Tuning a nanobody against an HPr domain-containing protein

A lone arginine supplies the only positive charge in an otherwise acidic and hydrophobic site on this Paenibacillaceae HPr domain-containing protein. The binder is a 115-residue nanobody. All structures and outcomes here come from computation, and no affinity has been measured.

Target sequence: MSGIGTKEIIDINRTASGFESSIVLHAGGRCIDVKSILGLTVTLVRDECYTLEIHGPDEVDAAVALLDAFAAAGLRVRMK

Starting nanobody: EVQLVESGGGLVQAGESLRLSCAASGSRFQPYEMGWYRQPPGKQREGVAAIIQPGRIIYAESVKGRFAISKANAKNTVYLQMNSLRPEDTAVYYCKVSNTPGGYWGQGTQVTVSS

The predicted pose of the binder on its target:
């Protein structure tokens, strides 16, 4: 069972933290703030597909950047 | 090297429609994430709409239900249909390709909506 590496988690978190928009990851009914590095480290597994929810003044930029960052980490995500 | 050319801007009255086009040249871009951005007078550039692979579309909340983005892959062209235009939509509209390092931006096309 493989977890996600520290570098990938930091890269995702750093990307999200650069945006004003709210960035939430939905995992099996749980809501995780992608700007919270602790939340990312205890939740993400490579075998699941997650849903991103992004709202805010820069939401289009954030969605593009986050989908790229998750894909680079080998994680499957879709936009809500 | 990719060049993006926007067209279709102009002066219209509130409530009218415009369709913007952005043609890509130089190389094949079928897997590209493409989008429209705008810079209102005196404000920072903001995202308007994007097509994200595979076939996902995102709109800024301020334009949902009024604007529609589409893409013709065979022509390497992305479109933005803008309906029910408001004075707040006045901006220079830019086309961008997002899934290459640094991205590529068009030169911009002015849209002015008068009340």
């Amino acid at each position: 069972m493989s977890g996600i590496g520290t570098k990938e988690i930091i890269d995702i978190n750093r990307t999200a933290s650069g945006f004003e928009s709210s960035i939430v990851l939905h995992a099996g009914g749980r809501c995780i703030d992608v700007k919270s590095i602790l939340g990312l480290t205890v939740t993400l597994v490579r075998d699941e597909c997650y849903t991103l929810e992004i709202h805010g003044p820069d939401e289009v930029d954030a969605a593009v950047a986050l989908l790229d960052a998750f894909a680079a980490a080998g994680l499957r995500v879709r936009m809500k | 090297e990719v060049q993006l050319v926007e067209s279709g801007g102009g002066l219209v009255q509130a409530g009218e429609s415009l369709r913007l086009s952005c043609a890509a040249s130089g190389s094949r871009f079928q897997p590209y994430e493409m989008g429209w951005y705008r810079q209102p007078p005196g404000k920072q550039r903001e995202g308007v709409a994007a097509i994200i692979q595979p076939g996902r579309i995102i709109y800024a909340e301020s334009v949902k239900g009024r604007f529609a983005i589409s893409k013709a892959n065979a022509k390497n062209t992305v479109y933005l249909q803008m309906n029910s235009l408001r004075p707040e939509d006045t901006a220079v509209y830019y086309c961008k390709v997002s899934n290459t390092p640094g991205g590529y931006w068009g030169q911009g096309t002015q849209v002015t909506v008068s009340s």

That arginine, Arg78, lies in a target strand, and the site also includes a helix spanning Glu59 to Asp68. Numbering is sequential along each chain, with no antibody scheme. Mutations always belong to the binder, and each trial builds on the running best, initially the starting nanobody.

Problem 1. What happens with Ile58Phe and Tyr59Trp in CDR2, plus Ser98Arg in CDR3?

Solution. The variant is a poorer predicted binder. All three side chains grow, but neither it nor the start can be placed reliably on the target, so contacts offer no explanation.

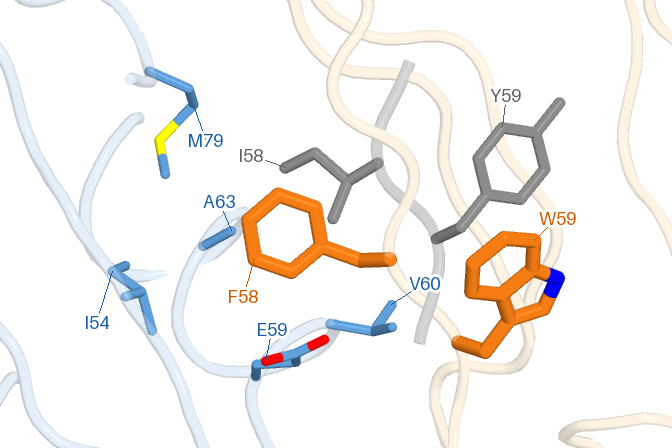
Ile58Phe and Tyr59Trp with target Val60, Ala63 and Met79; close-ups show old side chains in gray, new ones in orange and target residues in blue. Dashes in these pictures mark polar contacts in a single prediction; some don't hold up in repeat predictions, and the text doesn't count them.

Problem 2. How do Ala50Leu, Arg56Ala and Tyr59Phe fare in CDR2?

Solution. Together they are predicted to be damaging. They trade a charge and a hydroxyl for a more hydrophobic loop, but the placement stays uncertain and the cause is unknown.

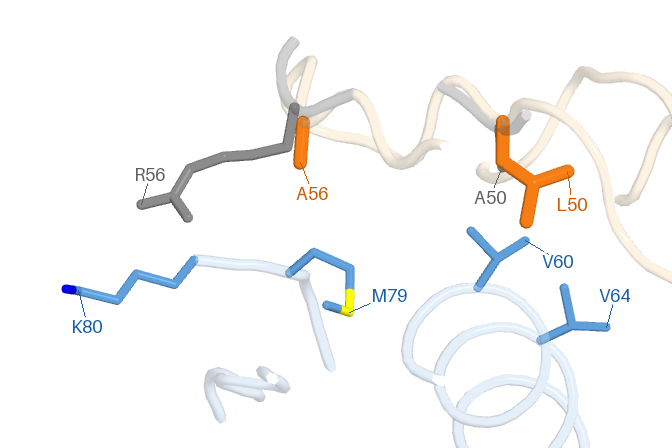
Arg56Ala and Ala50Leu with target Val60, Val64 and Met79, the old binder overlaid on the new pose.

Problem 3. What about Pro54Asp and Arg56Gln in CDR2, with Ser98Glu in CDR3?

Solution. This design is expected to be a stronger binder and becomes the running best. A defined interface appears. Binder Gln56 hydrogen bonds to the backbone of target Val77 and Met79 and rests against Arg78. Its neutral amide plausibly suits this strand better than a second arginine would. Binder Asp54 grazes target Val77, and binder Glu98 contacts target Val64. The three mutations share the credit.

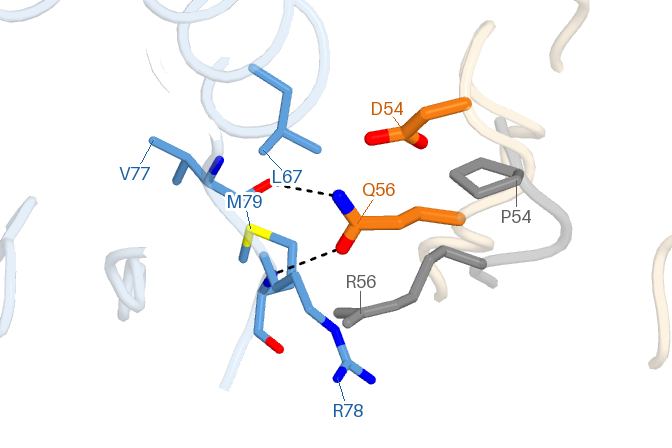
Arg56Gln and Pro54Asp with target Val77, Arg78 and Met79.

Problem 4. What follows from Ile52Thr and Ile58Glu in CDR2?

Solution. The result is a far poorer predicted binder. In the running best, both isoleucines lie against target Val64 and Leu67, and Ile58 also reaches target Val60 and Ala63. The variant has no dependable placement, perhaps because burying a hydroxyl and a charge on this nonpolar face is costly.

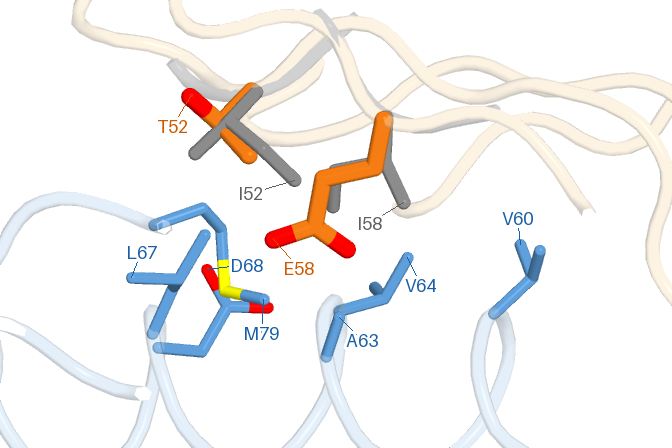
Ile58Glu and Ile52Thr overlaid on the earlier pose, with target Val60, Val64 and Leu67.

Problem 5. How does CDR2 respond to Ile52Val, Ile58Thr and Tyr59Leu?

Solution. The set is predicted to be severely damaging, and the pose becomes uncertain. Binder Tyr59 only brushes target Val60, so shrinking the two isoleucines against the helix is the likelier cause, though nothing isolates it.

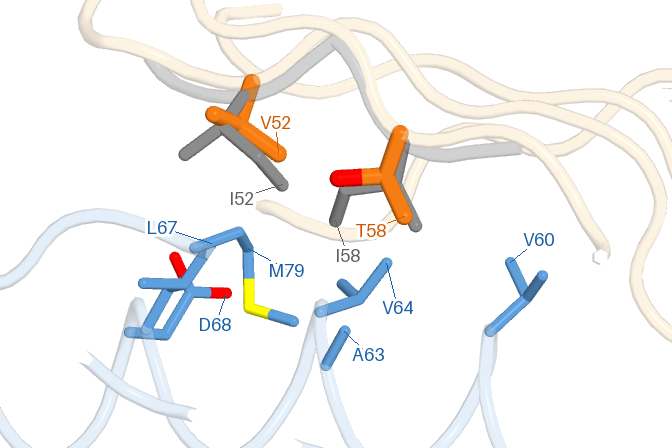
Ile58Thr and Ile52Val overlaid on the earlier pose, with target Ala63, Val64 and Leu67.

Problem 6. What does Ile52Met do alone?

Solution. A much weaker binder is expected. The packing against target Val64 and Leu67 gives way to an unresolved interface. Methionine is also hydrophobic, so its flexible, unbranched shape may be the difficulty, at least among these neighbors.

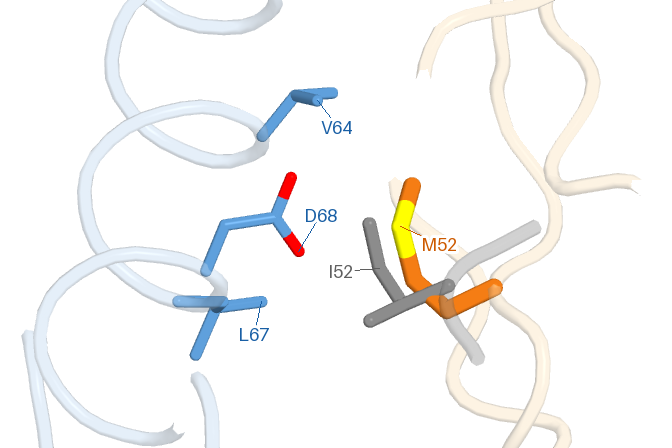
Ile52Met overlaid on the earlier pose, with target Val64, Leu67 and Asp68.

Problem 7. Where do Ile52Asn, Ile58Arg and Tyr59Phe lead?

Solution. They yield a far poorer predicted binder that cannot be positioned with confidence. An amide and a long, charged side chain replace the isoleucines covering target Val64 and Leu67, and probably match that hydrocarbon surface badly.

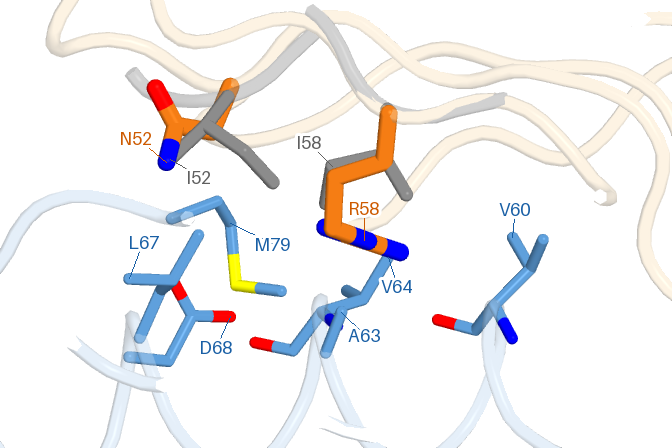
Ile58Arg and Ile52Asn overlaid on the earlier pose, with target Val60, Val64 and Leu67.

Problem 8. What is the effect of Gln56Trp in CDR2?

Solution. It is predicted to be highly damaging. The hydrogen bonds to target Val77 and Met79 go, along with any clear pose. Glutamine can both donate and accept hydrogen bonds, whereas the bulky indole only donates, which may explain the loss.

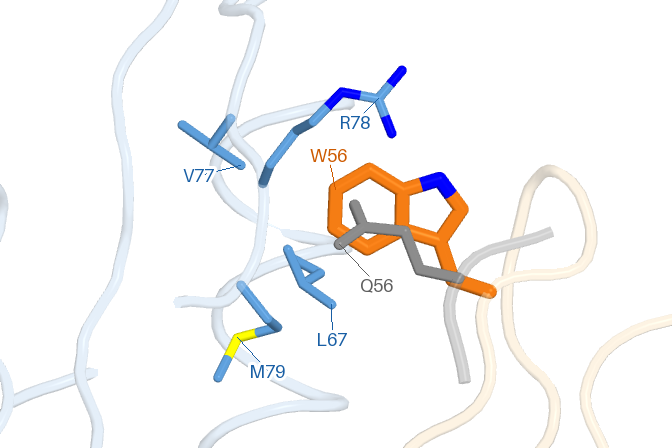
Gln56Trp with target Val77, Arg78 and Met79.

Problem 9. What comes of pairing Ile58Leu in CDR2 with Glu98Asp in CDR3?

Solution. The variant is expected to be a much weaker binder, and its orientation is unsettled. Both original residues touch target Val64. Leucine moves a branch point and aspartate shortens the reach of a charge, so either modest change could disturb the fit.

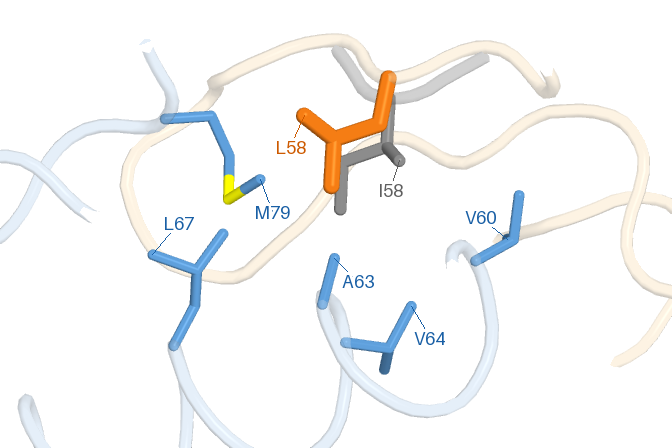
Ile58Leu overlaid on the earlier pose, with target Val60, Ala63 and Val64.

Problem 10. How does Ile58Pro fare?

Solution. It gives a far poorer predicted binder with no reliable interface. Proline probably cannot cover target Val60, Ala63, Val64 and Leu67 as isoleucine does, and its ring may also distort the binder's backbone.

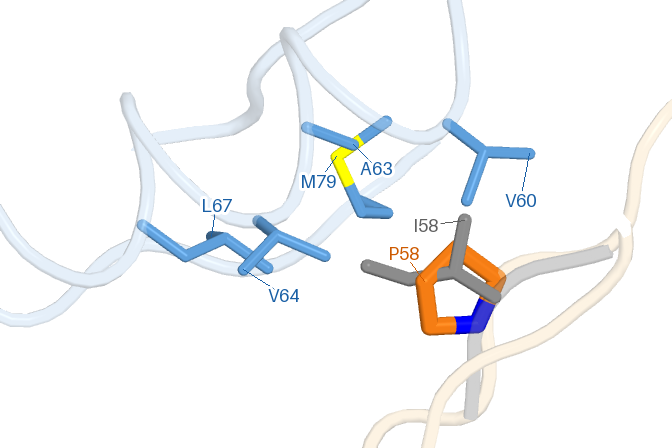
Ile58Pro overlaid on the earlier pose, with target Val60, Ala63 and Leu67.

Problem 11. What happens with Gln56Lys?

Solution. This mutation is predicted to be very damaging, and the pose is lost. Like tryptophan, lysine lacks a side-chain acceptor, so it seems unable to reproduce glutamine's bonds to the target strand. It would also put positive charge beside target Arg78.

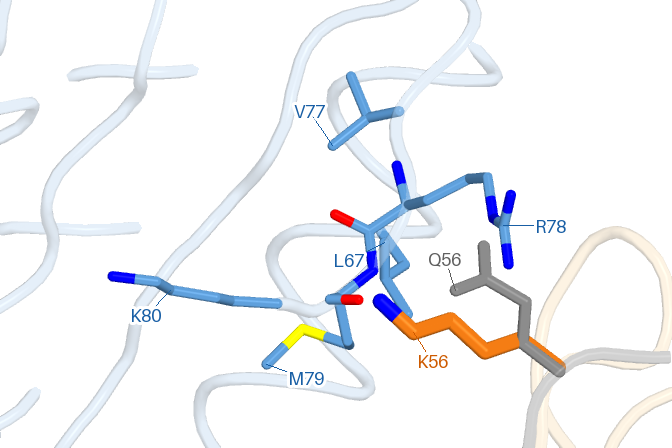
Gln56Lys overlaid on the earlier pose, with target Val77, Arg78 and Met79.

Problem 12. What about Glu33Tyr in CDR1, with Ile52Asn and Ile58Thr in CDR2?

Solution. Expect a much weaker binder. Binder Glu33 sits near target Asp68, a like charge, and tyrosine removes that pairing. Any relief is probably outweighed by making both helix-packing positions polar, and no trustworthy placement remains.

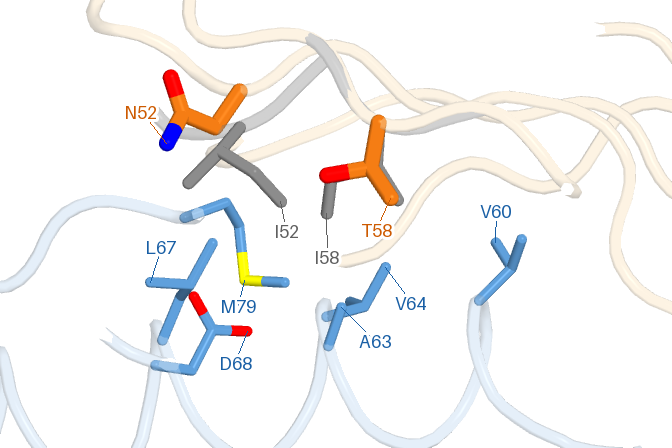
Ile58Thr and Ile52Asn overlaid on the earlier pose, with target Val64, Leu67 and Asp68.

Problem 13. How do Glu33Phe and Ile58Arg fare together?

Solution. The variant is a poorer predicted binder, with an uncertain pose. The charge near target Asp68 is gone, but arginine replaces the isoleucine that lies on target Val60, Ala63, Val64 and Leu67. That lost packing may dominate, though the two effects cannot be separated.

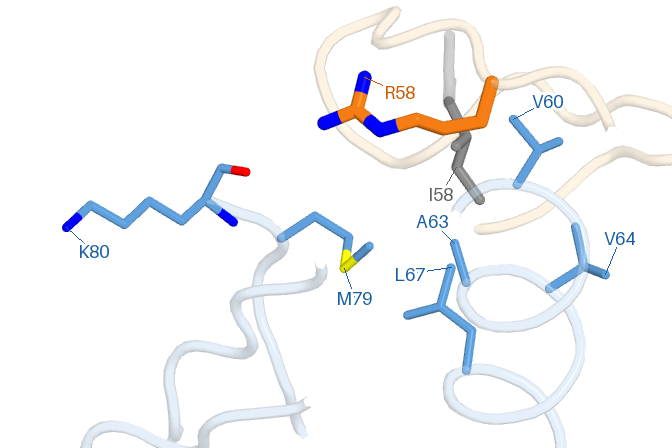
Ile58Arg with target Val60, Ala63, Val64 and Leu67.

Problem 14. What does Glu98Gln do in CDR3?

Solution. It is predicted to be highly advantageous and is carried into the running best. Glutamate touches target Val64, whereas glutamine keeps no persistent contact, so contacts do not explain the gain. A reasonable inference is that removing negative charge near an acidic helix helps. Glu98 may therefore have been a passenger in trial 3.

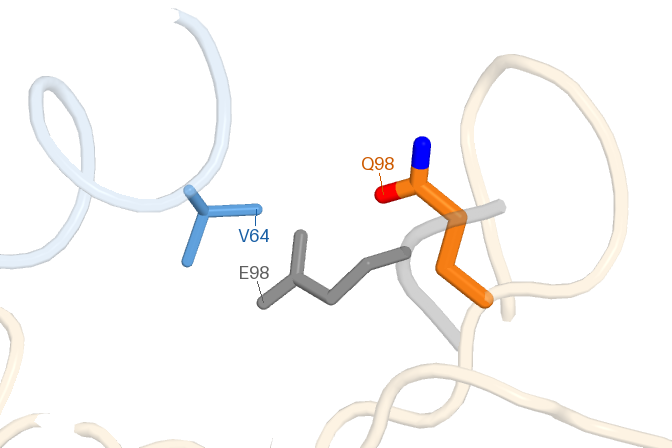
Glu98Gln with target Val64.

Problem 15. What follows from Glu33Asn in CDR1 with Ile52Met in CDR2?

Solution. The design is expected to be a stronger binder and takes over as the running best. Binder Asn33 hydrogen bonds to target Asp68, replacing a likely repulsion, while binder Met52 keeps the packing on target Val64 and Leu67. Ile52Met is predicted to be very damaging in trial 6, before Asn33 and Gln98 are present, so its effect appears to depend on context. Neither mutation can claim this gain alone.

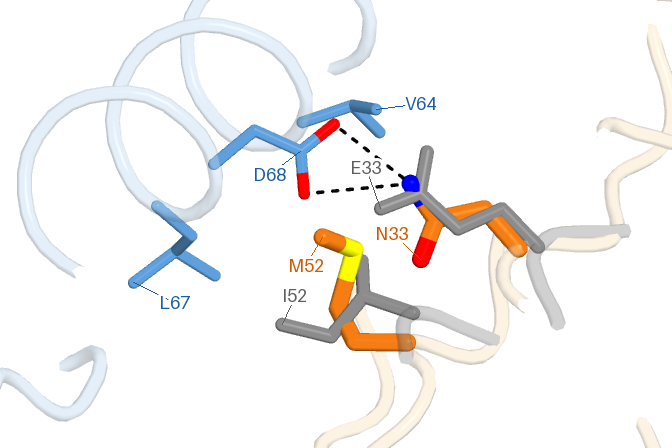
Ile52Met and Glu33Asn with target Val64, Leu67 and Asp68.

Problem 16. How do Asn33Tyr, Met52Ile and Ile58Met fare?

Solution. They make a far poorer predicted binder without a settled pose. Asparagine's bond to target Asp68 is removed, and a flexible methionine replaces the isoleucine on target Val60, Ala63 and Val64. These are likelier causes than restoring Ile52, which packs against the helix in earlier designs.

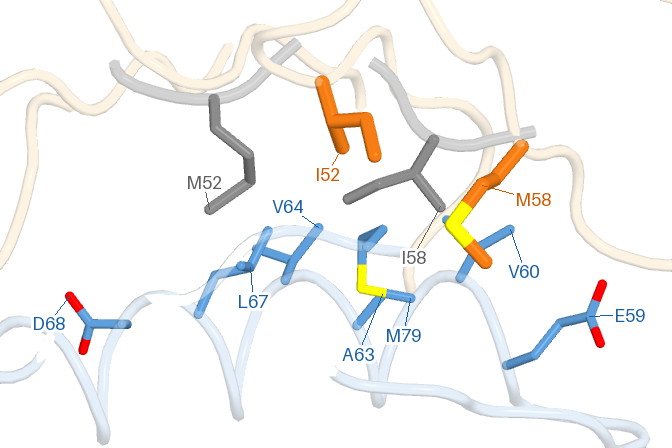
Ile58Met and Met52Ile with target Val60, Val64 and Leu67.

The overall best comes from trial 15 and carries Glu33Asn, Ile52Met, Pro54Asp, Arg56Gln and Ser98Gln. It is a far better predicted binder than the start, with a confidently modelled interface.

Final nanobody: EVQLVESGGGLVQAGESLRLSCAASGSRFQPYNMGWYRQPPGKQREGVAAIMQDGQIIYAESVKGRFAISKANAKNTVYLQMNSLRPEDTAVYYCKVQNTPGGYWGQGTQVTVSS

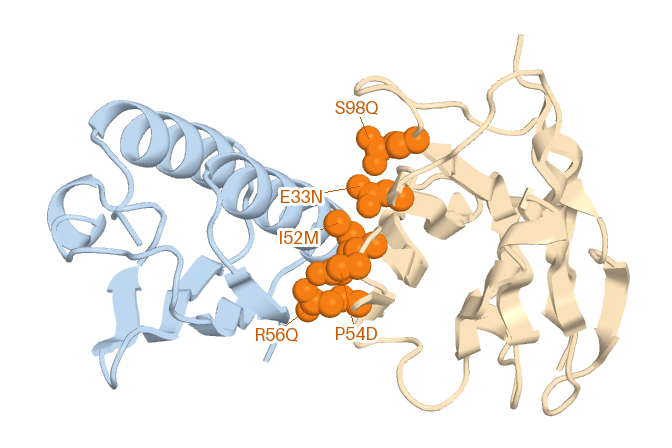
The whole final complex, with the target in pale blue, the binder in pale orange and side chains that differ from the start as orange spheres.

For this target, the predictions favor hydrophobic cover on the helix, bordered by neutral hydrogen-bonding side chains. Binder Ile58 covers target Val60, Ala63 and Val64, and every variant replacing it fares worse, although only proline is tested alone. Binder position 52 covers target Val64 and Leu67 with isoleucine or, in the right context, methionine.

Amides are favored around that core: binder Gln56 for the backbone of target Val77 and Met79, binder Asn33 for target Asp68, and an uncharged glutamine at binder position 98. The framework contributes too. Binder Tyr37 packs against and hydrogen bonds to target Asp61, and binder Glu61 makes a backbone hydrogen bond with target Glu59.

The predictions argue against polar or smaller side chains at binder positions 52 and 58, tryptophan or lysine at 56, and negative charge at 98 and probably at 33.